Q: The target is molybdenum cofactor guanylyltransferase from Gammaproteobacteria, and the binder is an 81-residue minibinder.

Target sequence: MAMVTGVILAGGEARRMGGSDKGFVTLLGRYMVEHVIERFHPQVSTLVISANRSQSRYRALGYEIVPDGVEDFSGPLAGMASAAGEAGTTWLATVPCDAPLLPLDLVARLLNAVDVEGRLAAVARVEGYRQPVFNLVSTTLAASLAEAVKSGECGVGRWLGRHQAVEVDFSDCTEHFANINTPGERDRIARRLEDG

Starting binder: SREREEMIEHYKKVARRALERYKKEKDPELKEIAGFSIVRNLDWVSSQVDDPEARRLAEEARRAMGPLYERFLREWRRLAR

Folding the sequences together gives this model.
């Protein structure tokens, strides 16, 4: 009985300052982040959103927020550290807010990998490339996350590598890791969501 | 199913929080986000089951939002086909 806190990573240093948060792009009458929640929430025990920007908008939707940074430390690693520090579960699982097709068995496959390999972390890999923000980590690593943030480490992938995260192959579902960057991608993803 | 029941409880909790925010929020944009969240999520729940708590939340939301509740509901149903 694995207890998992799900973290949607909605923060980040967007180059489009003043532009819309990708989590609030509408798709089929719902916000992008709402599509992610619909697919991610059934896979976890409890769910939080990590954001430093648009916090008021996420709270207005009805969601709990953890900050993705304190003072000069921000980004995905900081959001993971904040969530891990408050988690009452054994595991933390993260996904980005702009991947509305994320696999429905993502957390189950990552959990199986850490169990089989006896590891404290796992990360998705698609067609030879790690997907650092699709990960699972033991909350026993909360102190390591906090220290990495305080020391100025910025990279989730590097931190995962230091903990020898199991790389789990998801090349059987490459399209489930699609993000929206262009109008064509938005249309294709919308059609996939309509089909189920 | 178990997954449907979990999502029903989830959306009721989200709607409750959004309603609490709506009542105290002064910013028109944030009120609109909260209001539409309330309406979308409670309408989805009602499409799945006749849930007494969701019905009570909808009555409370109608009192708080006035005519905007029905306006948002019509907009949501038009989009949700």
């Amino acid at each position: 009985m694995a207890m998992v806190t799900g973290v949607i990573l909605a923060g980040g240093e967007a180059r489009r300052m003043g532009g819309s948060d990708k989590g609030f792009v509408t798709l089929l009458g719902r916000y992008m982040v709402e599509h992610v929640i619909e697919r991610f929430h059934p896979q976890v025990s409890t769910l939080v959103i990590s954001a430093n920007r648009s916090q008021s908008r996420y709270r207005a939707l009805g969601y709990e927020i953890v900050p993705d940074g304190v003072e000069d430390f921000s980004g995905p690693l900081a959001g993971m550290a904040s969530a891990a520090g408050e988690a009452g579960t054994t595991w933390l699982a993260t996904v980005p807010c702009d991947a509305p097709l994320l696999p429905l068995d993502l957390v189950a496959r990552l959990l199986n990998a850490v169990d089989v390999e006896g590891r404290l972390a796992a990360v998705a890999r698609v067609e030879g490339y790690r997907q650092p923000v699709f990960n699972l980590v033991s909350t026993t690593l909360a102190a390591s996350l906090a220290e990495a943030v305080k020391s100025g480490e910025c990279g989730v992938g590097r931190w995962l590598g230091r903990h020898q995260a199991v790389e789990v192959d998801f090349s059987d579902c490459t399209e489930h890791f699609a993000n929206i960057n262009t109008p064509g991608e938005r249309d294709r993803i919308a059609r996939r969501l309509e089909d189920g | 199913s178990r997954e449907r029941e979990e999502m029903i409880e989830h959306y009721k909790k989200v709607a409750r929080r959004a309603l609490e925010r709506y009542k105290k929020e002064k910013d028109p944009e944030l009120k609109e986000i909260a209001g539409f969240s309330i309406v979308r999520n409670l309408d989805w729940v009602s499409s799945q089951v006749d849930d007494p708590e969701a019905r009570r939340l909808a009555e409370e939301a109608r009192r708080a939002m006035g005519p905007l509740y029905e306006r948002f509901l019509r907009e949501w149903r038009r989009l949700a086909r």

How does this design sit on the target?

A: Mainly through two helices. Helix 1 lays M7, H10, V14, R17 and R21 across target H41, P42 and the stretch from R59 to E64. Helix 2 sets L30, I33, A34 and S37 against the target helix spanning S56 to L61, while binder E29 and R40 form salt bridges with target R57 and E34, respectively. Helix 4 adds contacts through W76 and L79. No binder here has been made or tested; structures and binding effects alike are computed.

Q: Binder S37, in helix 2, rests against target L61 and hydrogen-bonds to its backbone. Is S37E deleterious to binding?

A: Yes, severely so in the prediction, and the starting design remains the baseline. The mutant has no reliable pose, so its contacts are unknown. Glutamate is probably too long for this spot, and its charged end cannot donate a hydrogen bond as serine's hydroxyl can.

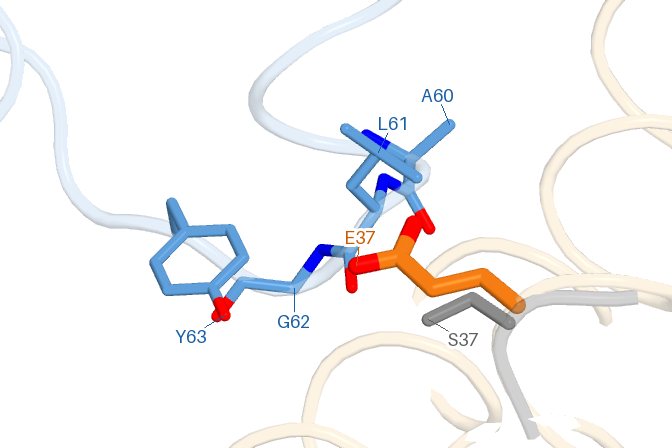
S37E laid onto the baseline pose, with the old side chain gray, the new one orange, and target A60, L61, G62 and Y63 blue. Here and below, any dashes link polar atoms that lie close in one sampled model; some don't hold up in repeat predictions, and the text doesn't count them.

Q: Binder V14, in helix 1, lies against target G62 and Y63. Is V14Y harmful or helpful?

A: Very harmful, by prediction, so valine stays. This mutant cannot be placed with confidence either. Glycine lets a neighboring helix come close to the target's backbone, which likely leaves no room for a tyrosine ring.

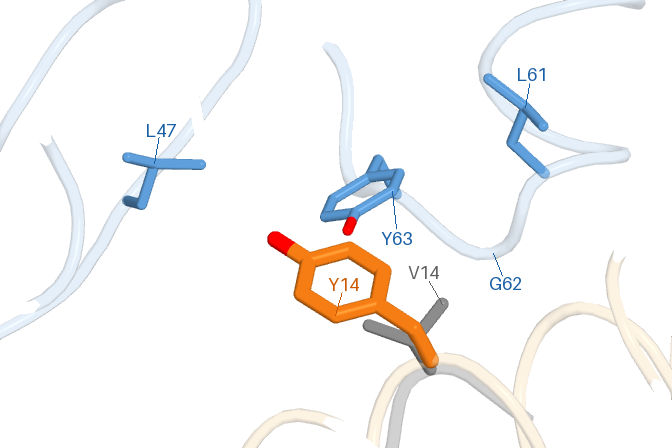
V14Y laid onto the baseline pose beside target L47, L61, G62 and Y63.

Q: Binder E6, in helix 1, has no consistent contact with the target. Does E6I weaken or strengthen the association?

A: It is predicted to strengthen it, and E6I enters the baseline. The isoleucine grazes target H41 and P42, and binder E3 now leans on that proline. A nonpolar side chain may suit this edge better than a charged one, though such light contacts explain little.

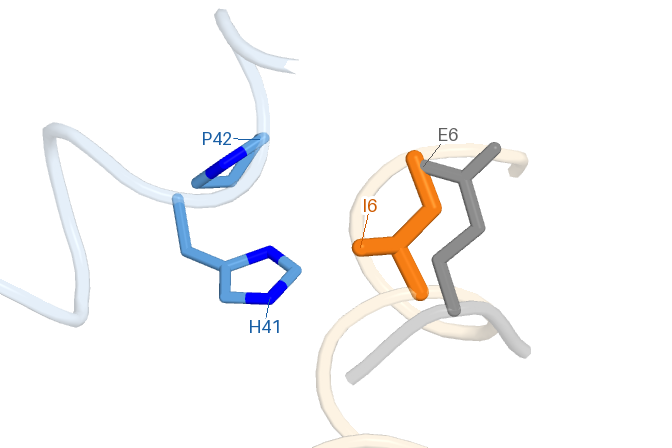
E6I with target H41 and P42.

Q: Binder L79, in helix 4, touches target G29. Does L79Y improve complementarity at the interface?

A: No, modelled binding is about the same, and leucine is kept. Tyrosine reaches target L28 as well as G29. This site seems to have room for a ring without rewarding the extra contact.

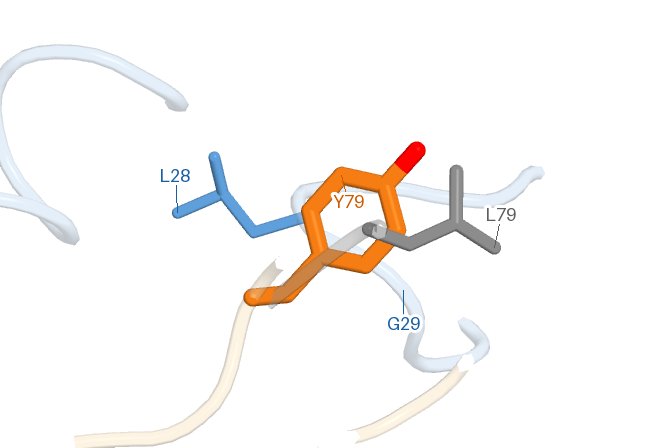
L79Y with target L28 and G29.

Q: Back to binder S37 and its hydrogen bond to the backbone of target L61. If S37D were built, would it beat the baseline?

A: Probably not; it is expected to fall far short, and serine stays. No trustworthy pose emerges. Aspartate is shorter than glutamate yet also fares badly, suggesting that the trouble goes beyond length to burying a negative charge and losing the hydroxyl.

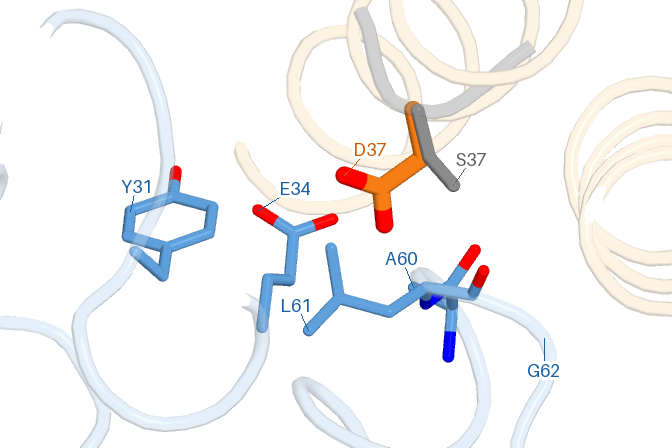
S37D laid onto the baseline pose near target Y31, E34, A60, L61 and G62.

Q: Binder I33, in helix 2, sits against target R57, A60 and L61. Is I33L deleterious?

A: No, it is predicted to be neutral, and the baseline stands. Leucine keeps target R57 and trades target A60 and L61 for Y31. Among other shifts, binder Y11 gains a hydrogen bond to target E38, while binder H10 loses one to target Y63. The gains and losses plausibly cancel.

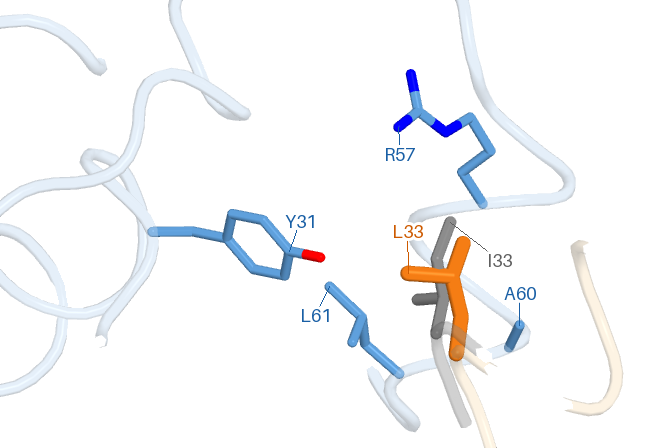
I33L with target Y31, R57, A60 and L61.

Q: Binder Y11, in helix 1, only brushes target R30, E34, E38 and Y63. Does Y11D help or harm?

A: It apparently does great harm to predicted binding, so tyrosine is retained. Aspartate finds no lasting partner, binder E3 and M7 lose target P42, and binder H10 loses target I37. Repulsion from target E34 and E38, along with the missing ring, may unsettle this part of helix 1.

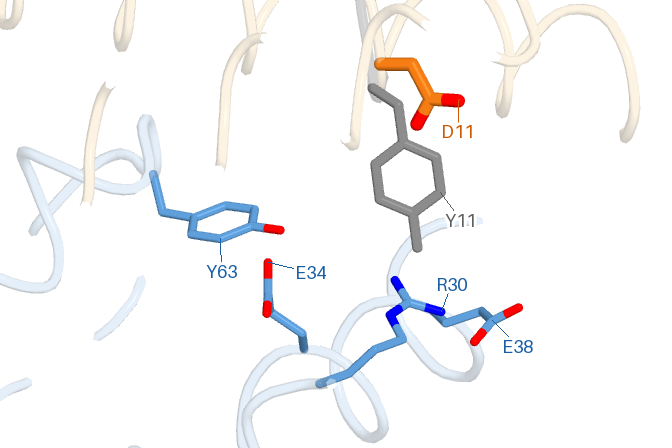
Y11D with target R30, E34, E38 and Y63.

Q: Binder R17, in helix 1, touches target G62 and forms a salt bridge with target E64. Binder R40, in helix 2, pairs with target E34 but lies near the target's positively charged R30. Does R17L+R40K weaken or strengthen the association?

A: It weakens it greatly in the prediction, and neither mutation is kept. The lysine preserves the bridge to target E34 without the close like charge. The leucine keeps only target G62, and binder K13 takes over pairing with target E64. Losing arginine's reach at position 17 may be the cost, but the two effects cannot be separated.

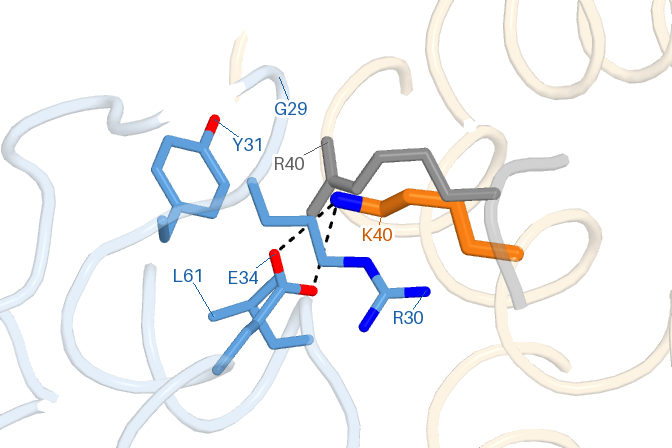
R40K with target G29, R30, Y31, E34 and L61.

Q: Binder R21, in helix 1, now just skims target R59 and A60, while binder I33 contacts target R57, A60 and L61. Does R21Y+I33M make the surfaces fit better?

A: Yes, predicted binding improves, and both join E6I in the baseline. The tyrosine settles onto target R59 and A60, and the methionine spans target F24, Y31, R57 and L61. Some contacts go, including the salt bridge from binder E29 to target R57. Broader packing from a flat ring and a long, flexible side chain probably outweighs that, though neither mutation can be credited alone.

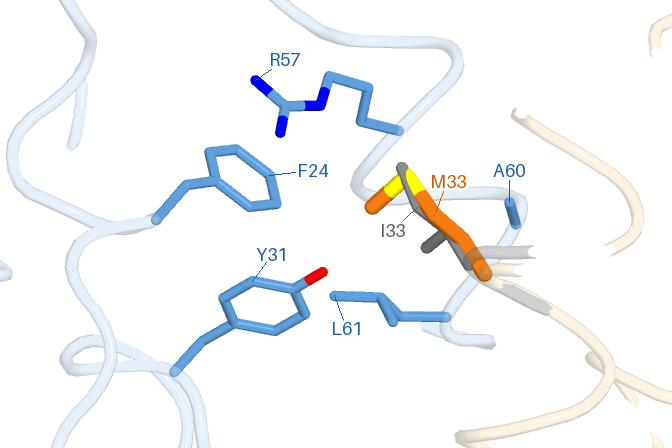
I33M with target F24, Y31, R57, A60 and L61.

Q: With binder M33 lying against target F24, Y31, R57 and L61, would an M33G mutant outperform the baseline?

A: Probably not; its computed binding is far worse, so methionine stays. Glycine retains only a faint contact with target L61, and binder H10 loses its hydrogen bond to target H41. Removing the side chain likely leaves a largely hydrophobic patch uncovered, and glycine may also loosen helix 2.

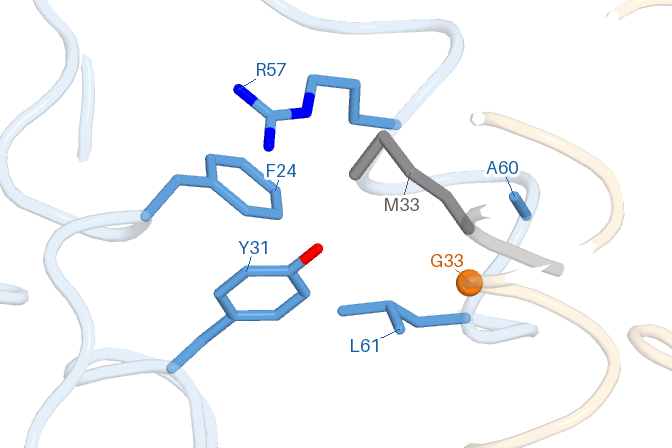
M33G with target F24, Y31, R57, A60 and L61.

Q: Binder W76, in helix 4, touches target R30 in the starting design but has no persistent partner in the baseline. Is W76S deleterious?

A: No, it is modelled as neutral, and the baseline is unchanged. Serine has no regular contact either, while binder M7 picks up target H41. The large ring appears to add little to this baseline's interface.

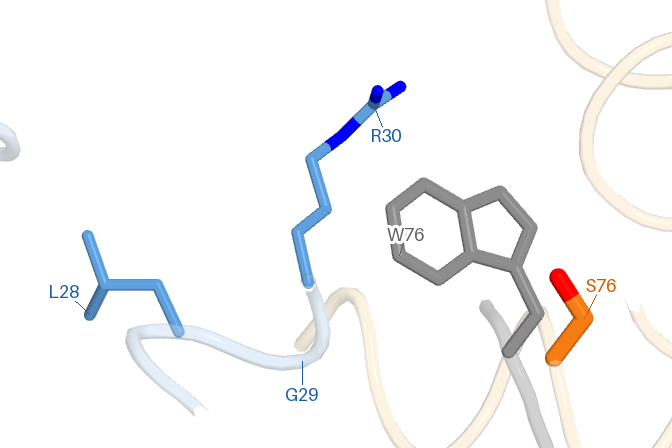
W76S with target L28, G29 and R30.

Q: Binder V14 still rests on target G62 and Y63. Is V14I harmful or helpful?

A: Harmful, according to the prediction, so valine remains. Isoleucine touches the same residues, and the contacts alone don't explain the loss. Taken with V14Y, it suggests a space so snug that even one more carbon is unwelcome.

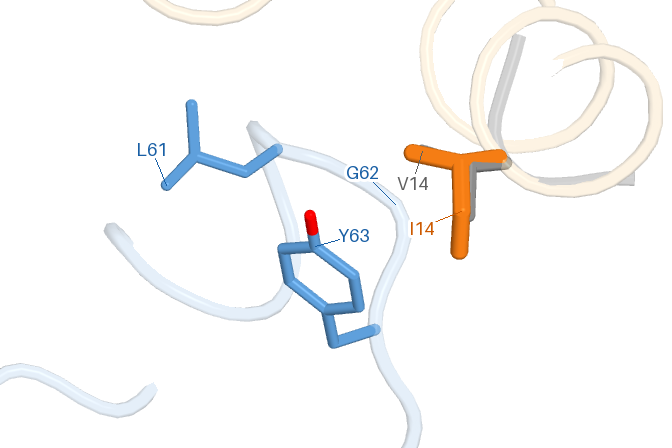
V14I with target L61, G62 and Y63.

Q: Binder A18, in helix 1, lightly touches target A60, L61 and G62. Does A18I strengthen or weaken the association?

A: It is predicted to weaken it sharply, and alanine is kept. Isoleucine presses on target L61 and G62, but binder S37 loses both its packing and its hydrogen bond with target L61. The added bulk probably props the binder away from the surface.

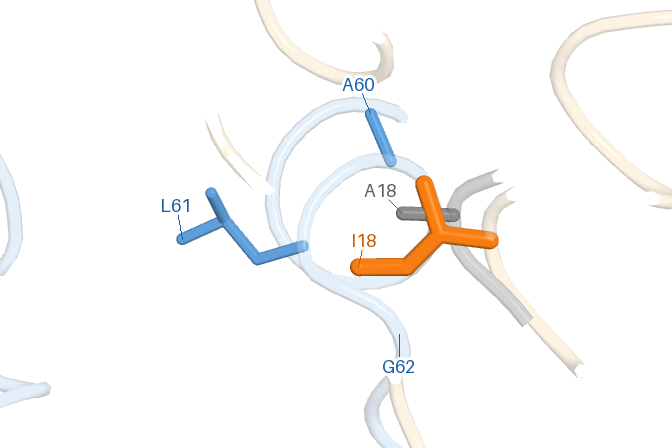
A18I with target A60, L61 and G62.

Q: Binder A34, in helix 2, sits on target A60. Does A34I improve complementarity?

A: No, computed binding worsens, so this alanine stays too. Isoleucine still meets target A60, and helix 1 gains some contacts, but binder S37 again loses its hold on target L61. As with A18I, a larger side chain seems to act as a wedge.

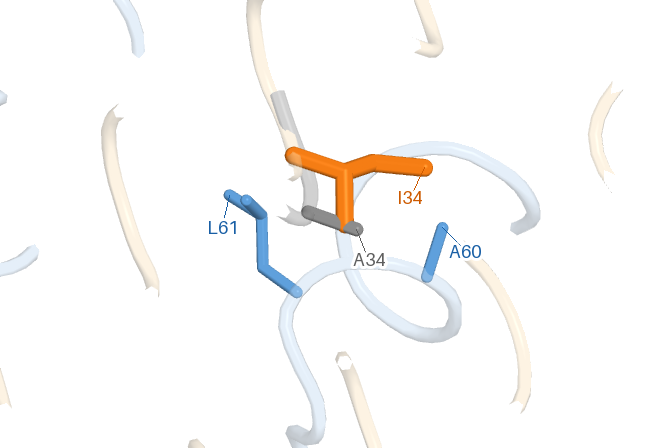
A34I with target A60 and L61.

Q: Binder L30, in helix 2, lies along target S56 and R57. Assuming L30Y were made, would it beat the baseline?

A: Probably not; it is expected to fall short, and leucine is retained. Tyrosine has the same partners, so the contacts offer no clear cause. Its rigid ring may simply fit this helical surface less well.

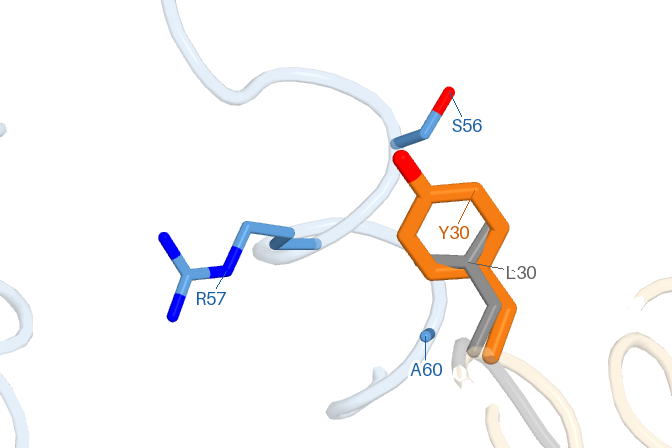
L30Y with target S56, R57 and A60.

Q: Binder H10, in helix 1, contacts target I37 and H41 and hydrogen-bonds to the latter. Is H10N deleterious to binding?

A: No, it is predicted to be advantageous, and it joins the baseline. Asparagine keeps a hydrogen bond to target H41, touches target T46 and bonds to the backbone of target L47. Binder I6 reaches target S45, and binder E29 bonds to target Y31 and regains its bridge to target R57. A compact amide that both donates and accepts hydrogen bonds likely suits this target strand.

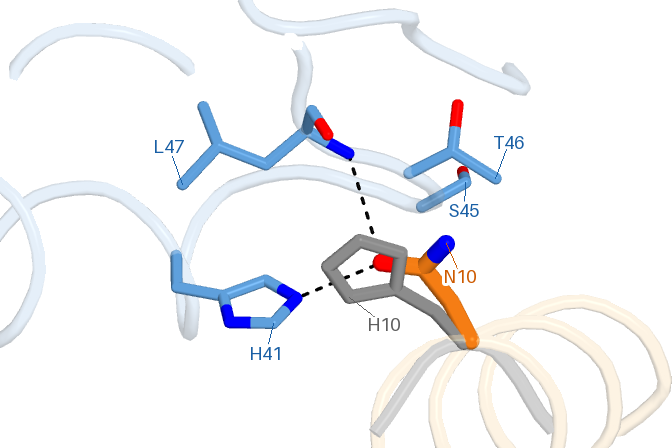
H10N, with the old binder laid onto the new pose, beside target H41, S45, T46 and L47.

Q: Which design comes out best overall?

A: The one carrying E6I+H10N+R21Y+I33M. It is predicted to bind far better than the start, and its interface is modelled with confidence.

Final binder: SREREIMIENYKKVARRALEYYKKEKDPELKEMAGFSIVRNLDWVSSQVDDPEARRLAEEARRAMGPLYERFLREWRRLAR

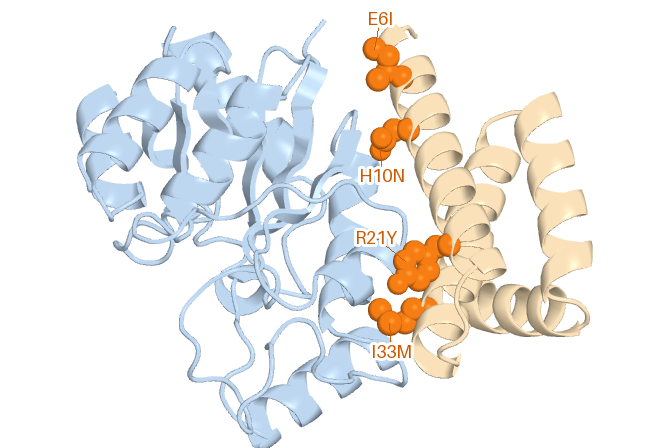
The whole final complex, with the target pale blue, the binder pale orange, and side chains that differ from the start as orange spheres.

Q: What does this target want from a binder?

A: The predictions favor small side chains facing target A60 to Y63. That means binder V14, A18 and A34, with S37 close enough to hydrogen-bond to the backbone of target L61.

Around that center they favor broader packing. Binder position 33 needs a substantial hydrophobic side chain: isoleucine and leucine are about equal, while methionine, reaching target F24 and Y31, does better when paired with binder Y21 over target R59 and A60. The binder also fares better with asparagine at 10, linking target H41 and L47, and isoleucine at 6. Leucine is preferred to tyrosine at 30, whereas the changes at 76 and 79 matter little.

They disfavor extra bulk at binder positions 14, 18 and 34, acidic residues at 11 and 37, glycine at 33, and the paired replacement R17L+R40K. Above all, they favor adding contacts around the edges while leaving the close-fitting center undisturbed.